The target was a DUF4296 domain-containing protein from unclassified Fulvivirgaceae, or possibly one domain of it: MNKKIILFAGIILFSCIKKETREKPPWLLERDQMIGFLIDLHLAEAKLVKLGIKKDSTEKLFKAMEQRLFDKHEISDSIYFKSYNYYLEDIKEMKEIYVAVVDSLNVREQLLKQSKTKK

The starting design was an 83-residue minibinder: SYIVEAIREFRRQALEILGESSEDEDDDDDDEDIVEILIVVLAAFIKLLDVLEENDEDEDEDEVAEIVPKLLELIAEAVKEAN

Structure prediction before any mutation:
Amino acid sequence: MNKKIILFAGIILFSCIKKETREKPPWLLERDQMIGFLIDLHLAEAKLVKLGIKKDSTEKLFKAMEQRLFDKHEISDSIYFKSYNYYLEDIKEMKEIYVAVVDSLNVREQLLKQSKTKK
Amino acid sequence: SYIVEAIREFRRQALEILGESSEDEDDDDDDEDIVEILIVVLAAFIKLLDVLEENDEDEDEDEVAEIVPKLLELIAEAVKEAN
């Protein structure tokens, strides 16, 4: 009796742990961390591109900027890329992340317009 | 996968469009213009994600390939108007 129960419990636990289909990995960046990093990253990318420098120089500057953002946010590049791909596997979740990024940029734009034109 | 490749190519071409306009913008409102353009680019990316979500199983990848150029045209128009 006890032997069969132990076997069933072990099989169930082993299957759930091995698959990881529903649980978030412990290394996964939180959505708020993704949102904050993506805001900084995309702003920096846009600024670098608008400098109008040569493609080879842009790539080196982009790598340097990227490393500084990883340091600022205290995340590693491997964890960021793994987390990005994790959220891409659920397009709805990635879309929600980017909607929040755009919402933050809309607020920044409104504040910039107010400080410039009305004041 | 096809989805990941479509996203990477869209991002690559969007950045190329931003770079093509850089010499026309030389000092009016750097932060405001950049934020405004980036909102358009990311809104187009969100629309691409919408299309990919709707066409994840049954739809032909031809529909996804058709929408990407239209989104890139919207980005190009927004960049042109911001200048």

The site was a helical surface on which hydrophobic target residues, including V49, L88, I91, Y98 and L105, lay among charged ones such as E45, K47, K95 and E109. The binder's second helix supplied most of the contacts, and its first helix most of the rest. All structures described here were modelled, so every effect on binding is a prediction rather than a measurement.

The first mutant carried I7V, at a position in the binder's first helix that rested against target L88. The mutation was predicted to be an upgrade to binding over the starting design. Valine still reached L88, so the contacts did not explain the gain, although the smaller side chain may have fitted more easily. This mutant became the current lead.

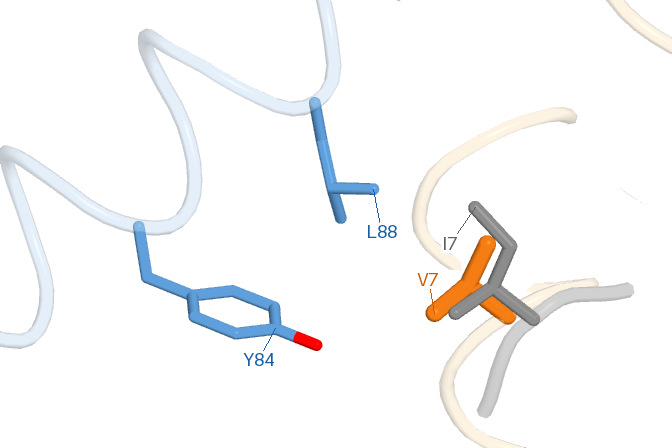
Binder mutation I7V beside target Y84 and L88, with the old side chain in gray, the new one in orange and the target's residues in blue. Each close-up shows one of several predicted models, with close polar atoms joined by dashes; only those that persist from model to model count as bonds in the text.

D31E and D50Q together replaced two aspartates of the second helix, which had formed salt bridges with target K47 and K95, respectively. Grafting them onto the current lead improved its predicted grip on the target. E31 lay against target K47 and L112 and formed a salt bridge with R108, while Q50 touched K95 without pairing charges. The longer reach of glutamate may have helped, but neither mutation was tested alone. Both were carried forward.

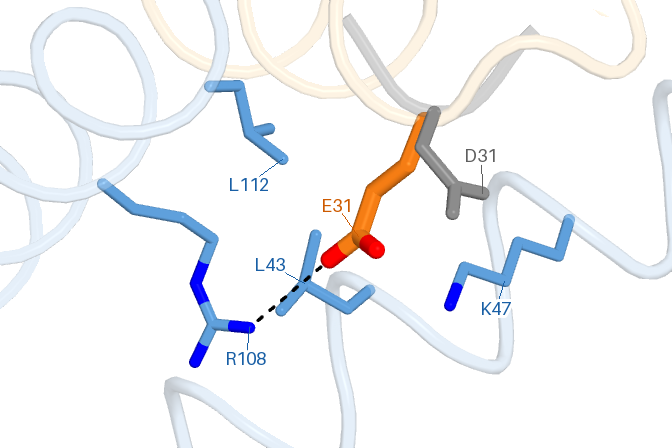
Binder mutation D31E with target L43, K47, R108 and L112.

F45L removed an aromatic ring in the second helix that had leaned on target Y98. With leucine in place, computed binding was stronger than for the current lead. L45 kept the Y98 contact, and the first helix engaged further: binder S1 formed a hydrogen bond to target E89, and binder I3 and V4 met target L88, although binder L42 lost target V102. The smaller side chain may have let the first helix settle closer. F45L joined the current lead.

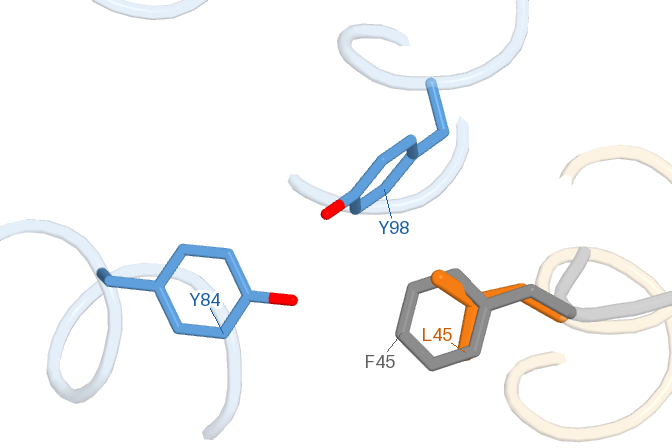
Binder mutation F45L with target Y84 and Y98.

G19A added a methyl group in the first helix, where glycine had only grazed target V49. In silico, the mutant's affinity was on par with that of the current lead. Alanine made the same marginal contact, suggesting that a methyl group added little there, and it was not kept.

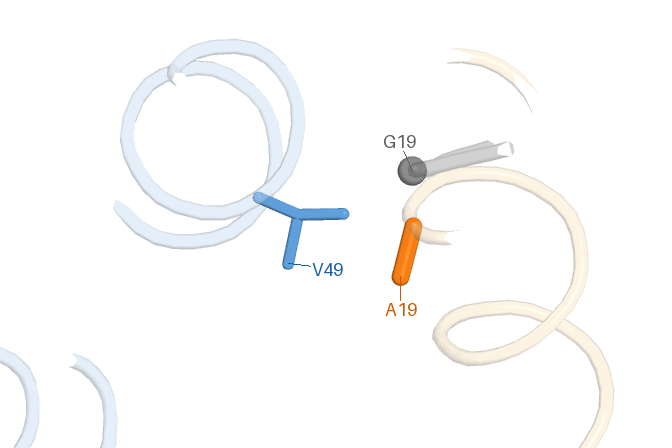
Binder mutation G19A near target V49.

E53K reversed the charge of a second-helix residue that touched target I91 and formed a salt bridge with K95. Affinity was predicted to decrease as a result. K53 retained the I91 contact but lost the salt bridge, and placing one lysine near another probably turned attraction into repulsion. The current lead kept its glutamate.

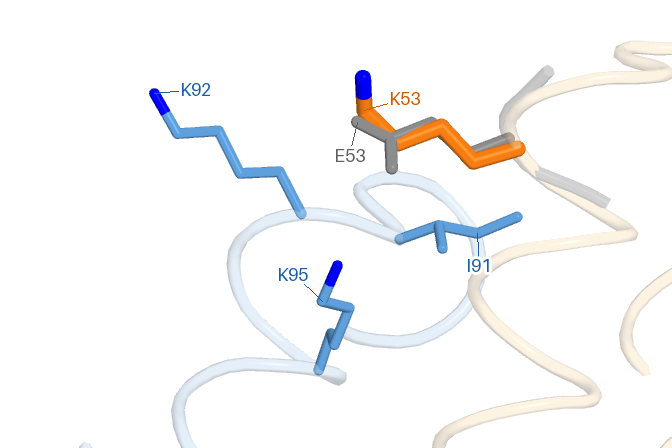
Binder mutation E53K with target I91, K92 and K95.

The next mutant combined R11L and A76R. In the first helix, R11 had formed a salt bridge with target E45 and a hydrogen bond to Y84, whereas A76, in the third, had no lasting target contact. Given both mutations, predicted binding stayed level. L11 only brushed target H42, Y84 and Y98, and binder R76 found no steady partner. The polar contacts of R11 thus appeared dispensable, perhaps because they barely repaid the cost of displacing water. Neither mutation was retained.

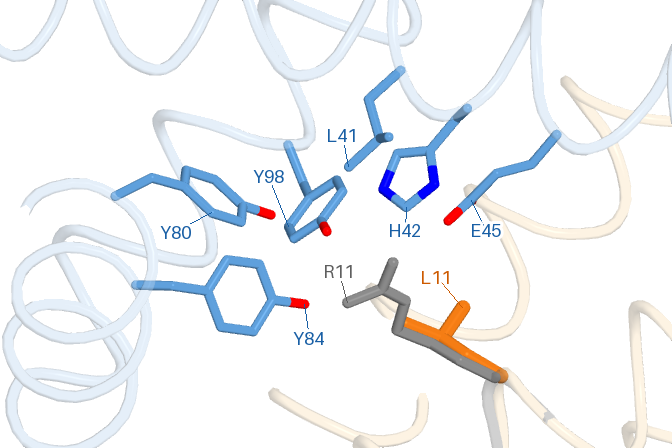
Binder mutation R11L among target H42, E45, Y84 and Y98.

E25Q neutralized a binder loop residue that had no consistent target contact in the current lead. The prediction was best read as neutral for binding. Glutamine likewise stayed out of the interface, which probably explained the indifference to charge, and the current lead stood.

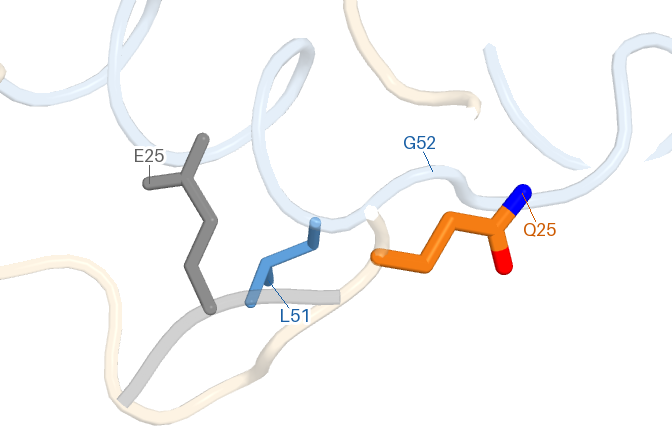
Binder mutation E25Q near target L51 and G52, with the old binder superimposed on the new pose.

G19A, beside target V49, was then paired with I34R, which replaced a second-helix isoleucine nestled against target A46, K47 and K50. Adding the pair to the current lead left its modelled grip unchanged. R34 touched both lysines, bringing its positive charge close to K47. Binder D27 gained a salt bridge with target K50, while binder L18 lost target A46 and V49. Gains and losses may have cancelled, and the pair was set aside.

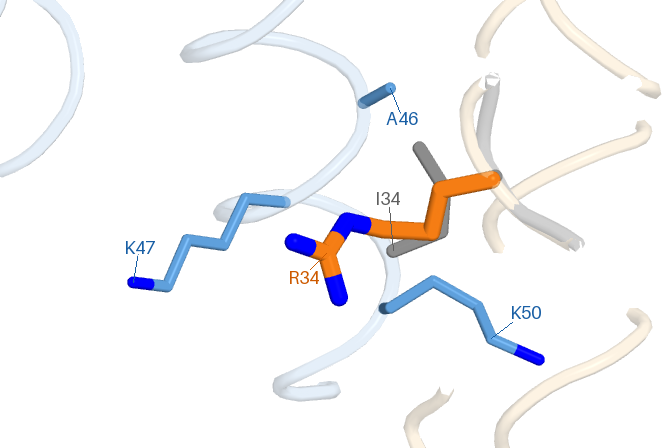
Binder mutation I34R with target A46, K47 and K50.

A44Q lengthened a second-helix side chain that made no persistent contact with the target. With glutamine in place, predicted binding was about the same as for the current lead. Q44 also lacked a partner, presumably because it faced away from the site, and it was not adopted.

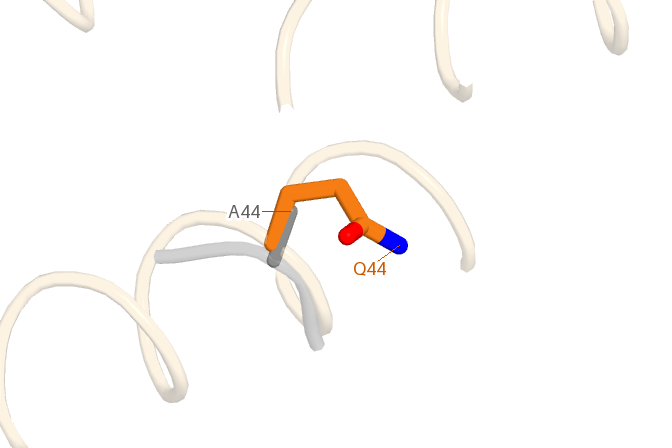
Binder mutation A44Q, with no target residue near enough to be drawn.

R11L, which replaced the arginine bonded to target E45 and Y84, was next combined with D27I, at a second-helix position without a stable target contact. The computed affinity matched that of the current lead. L11 again only skimmed the surface, while I27 reached target L51. That hydrophobic contact may have offset a small loss, although the earlier R11L mutant suggested there was little to offset. The current lead was unchanged.

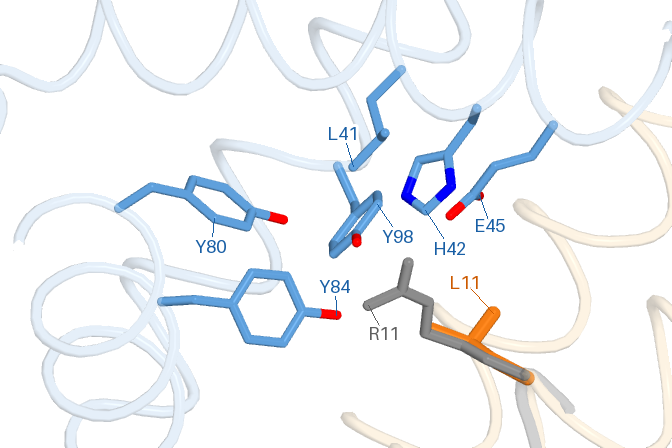
Binder mutation R11L with target L41, H42, E45, Y80, Y84 and Y98.

I3M and E32M placed methionines in the first and second helices. I3 had contacted target L88 and I91, and E32 had lain along target L112 and K113. With these mutations, affinity was expected to decrease sharply. M32 kept both neighbours, but M3 lost I91, and the hydrogen bonds from binder S1 to target E89 and binder R11 to target Y84 disappeared. The first helix may have been unseated, or a negative charge near target K113 may have been missed. The two effects could not be separated, and both mutations were discarded.

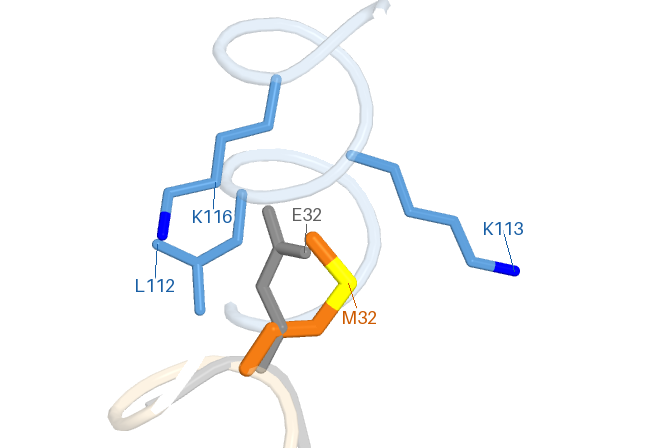
Binder mutation E32M with target L112, K113 and K116.

L45I exchanged the binder leucine against target Y98 for its isomer. Modelled binding held level with this change. Isoleucine maintained the contact, and binder L42 regained target V102. Taken with F45L, this suggested that the position preferred a medium aliphatic side chain to a ring, whatever its branching. Leucine stayed in the current lead.

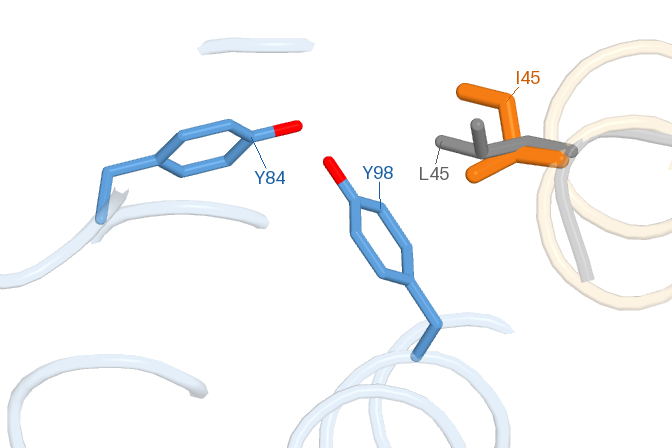
Binder mutation L45I with target Y84 and Y98.

E36Q removed a negative charge in the second helix that sat close to the like charge of target E109. It amounted to a neutral mutation for predicted binding. Q36 touched E109 and formed a hydrogen bond to it, but binder E32 now approached the same glutamate, so the repulsion may simply have moved. The mutation was not carried forward.

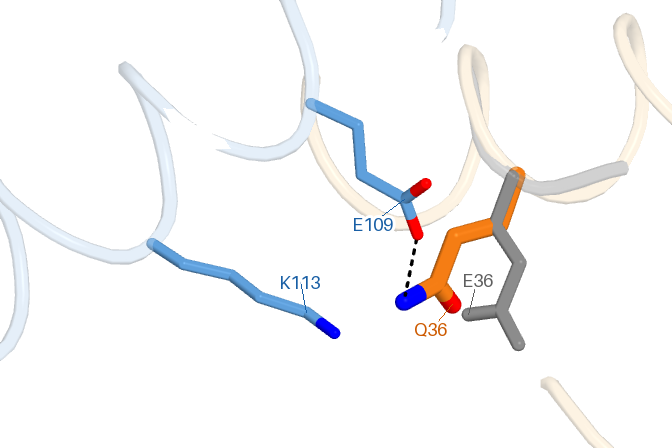
Binder mutation E36Q with target E109 and K113.

I39M altered the middle of the second helix, where isoleucine fitted against target L105, N106 and E109. Introducing it into the current lead greatly loosened the predicted grip. Methionine kept only the E109 contact, and the binder shifted on the target. The compact, branched isoleucine probably filled a space that a flexible, linear chain could not, despite their similar hydrophobicity. I39 was retained.

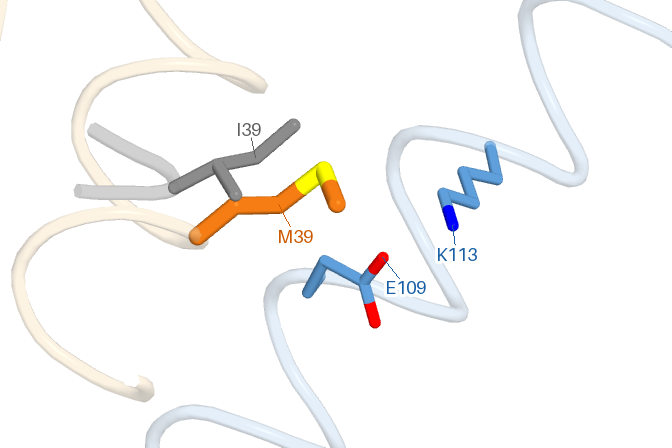
Binder mutation I39M near target E109 and K113, with the old binder superimposed on the new pose.

L49E put a carboxylate further along that helix, where leucine had rested on target M94 and K95. With glutamate in place, computed binding was far weaker than for the current lead. E49 still touched both and also reached target I91, but binder I3, V4 and R11 lost contacts with target L88, N85 and Y84, respectively. Burying a charge beside I91 and M94 was the likely cost, and the mutant was rejected.

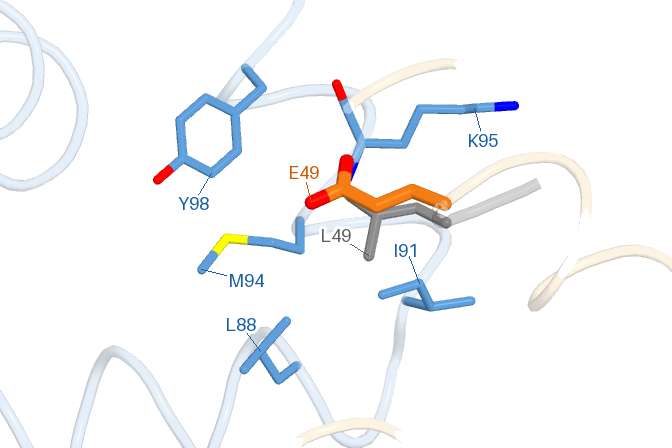
Binder mutation L49E among target L88, I91, M94, K95 and Y98.

I3V shortened the binder residue against target L88 and I91, and came with A65E, at a third-helix position with no regular target contact. In silico, affinity was comparable to that of the current lead. V3 preserved both contacts, unlike the earlier methionine, and E65 remained outside the interface. A smaller branched side chain therefore seemed sufficient at position 3, but neither mutation was kept.

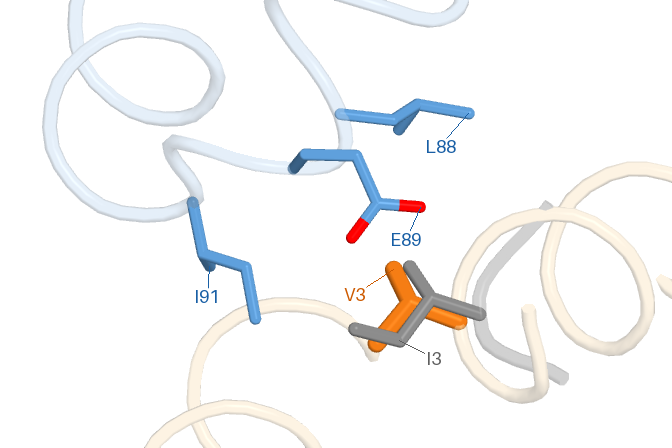
Binder mutation I3V with target L88, E89 and I91.

E32W and E53Y introduced aromatic rings toward opposite ends of the second helix. E32 had touched target L112 and K113, while E53 had touched target I91 and paired with K95. In this case, affinity was predicted to fall steeply. The binder changed position, W32 had no sustained contact, and Y53 lay against target K50, in another part of the site. Added bulk and the lost K95 salt bridge may both have contributed, although neither mutation was isolated. The pair was dropped.

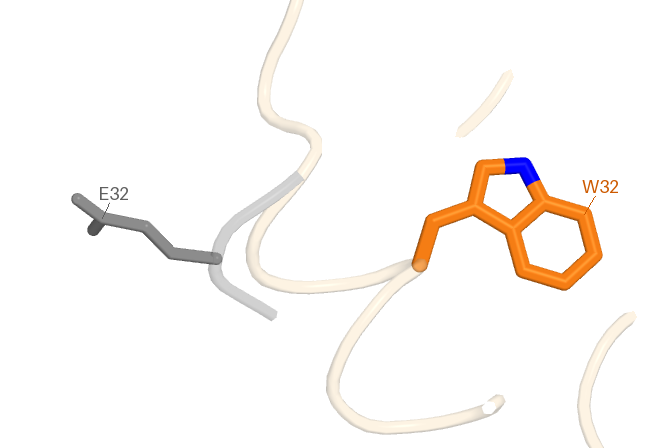
Binder mutation E32W, with the old binder superimposed on the new pose and no target residue near enough to be drawn.

The best design overall carried I7V, D31E, F45L and D50Q. It was predicted to bind far better than the starting design, and its interface was modelled with confidence.

Its sequence was: SYIVEAVREFRRQALEILGESSEDEDDDDDEEDIVEILIVVLAALIKLLQVLEENDEDEDEDEVAEIVPKLLELIAEAVKEAN

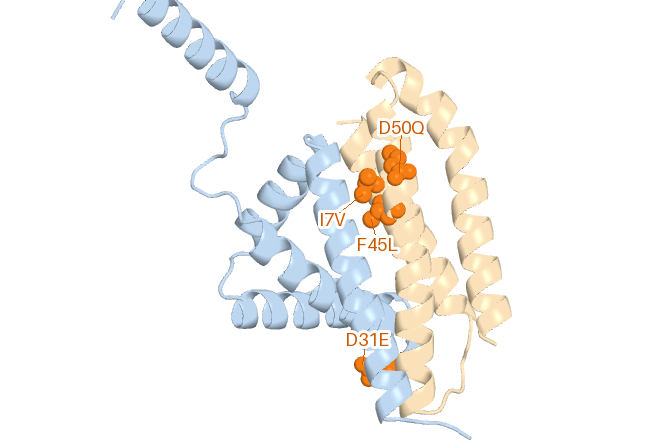
The final complex, with the target in pale blue, the binder in pale orange and the side chains that differ from the start as orange spheres.

The predictions favored a hydrophobic face on the binder's second helix, with branched I39 against target L105 and N106, nonpolar L49 against target M94 and K95, and leucine or isoleucine at position 45 against target Y98. Binder V35, L38, L42 and I46 lined the same face but were never varied. Acidic residues suited its ends, where E53 paired with target K95, and E31, introduced together with Q50, paired with target K47 and R108 in the final model. On the first helix, compact branched residues suited the patch around target L88: valine at position 7, and isoleucine or valine at position 3. The mutations tried at binder positions 11, 34 and 36, and those outside the interface, made little predicted difference. The predictions argued against methionine at 39, a negative charge at 49 and a positive charge at 53, and, less certainly because only double mutants tested them, against methionine at 3, tyrosine at 53 and large hydrophobic replacements for E32.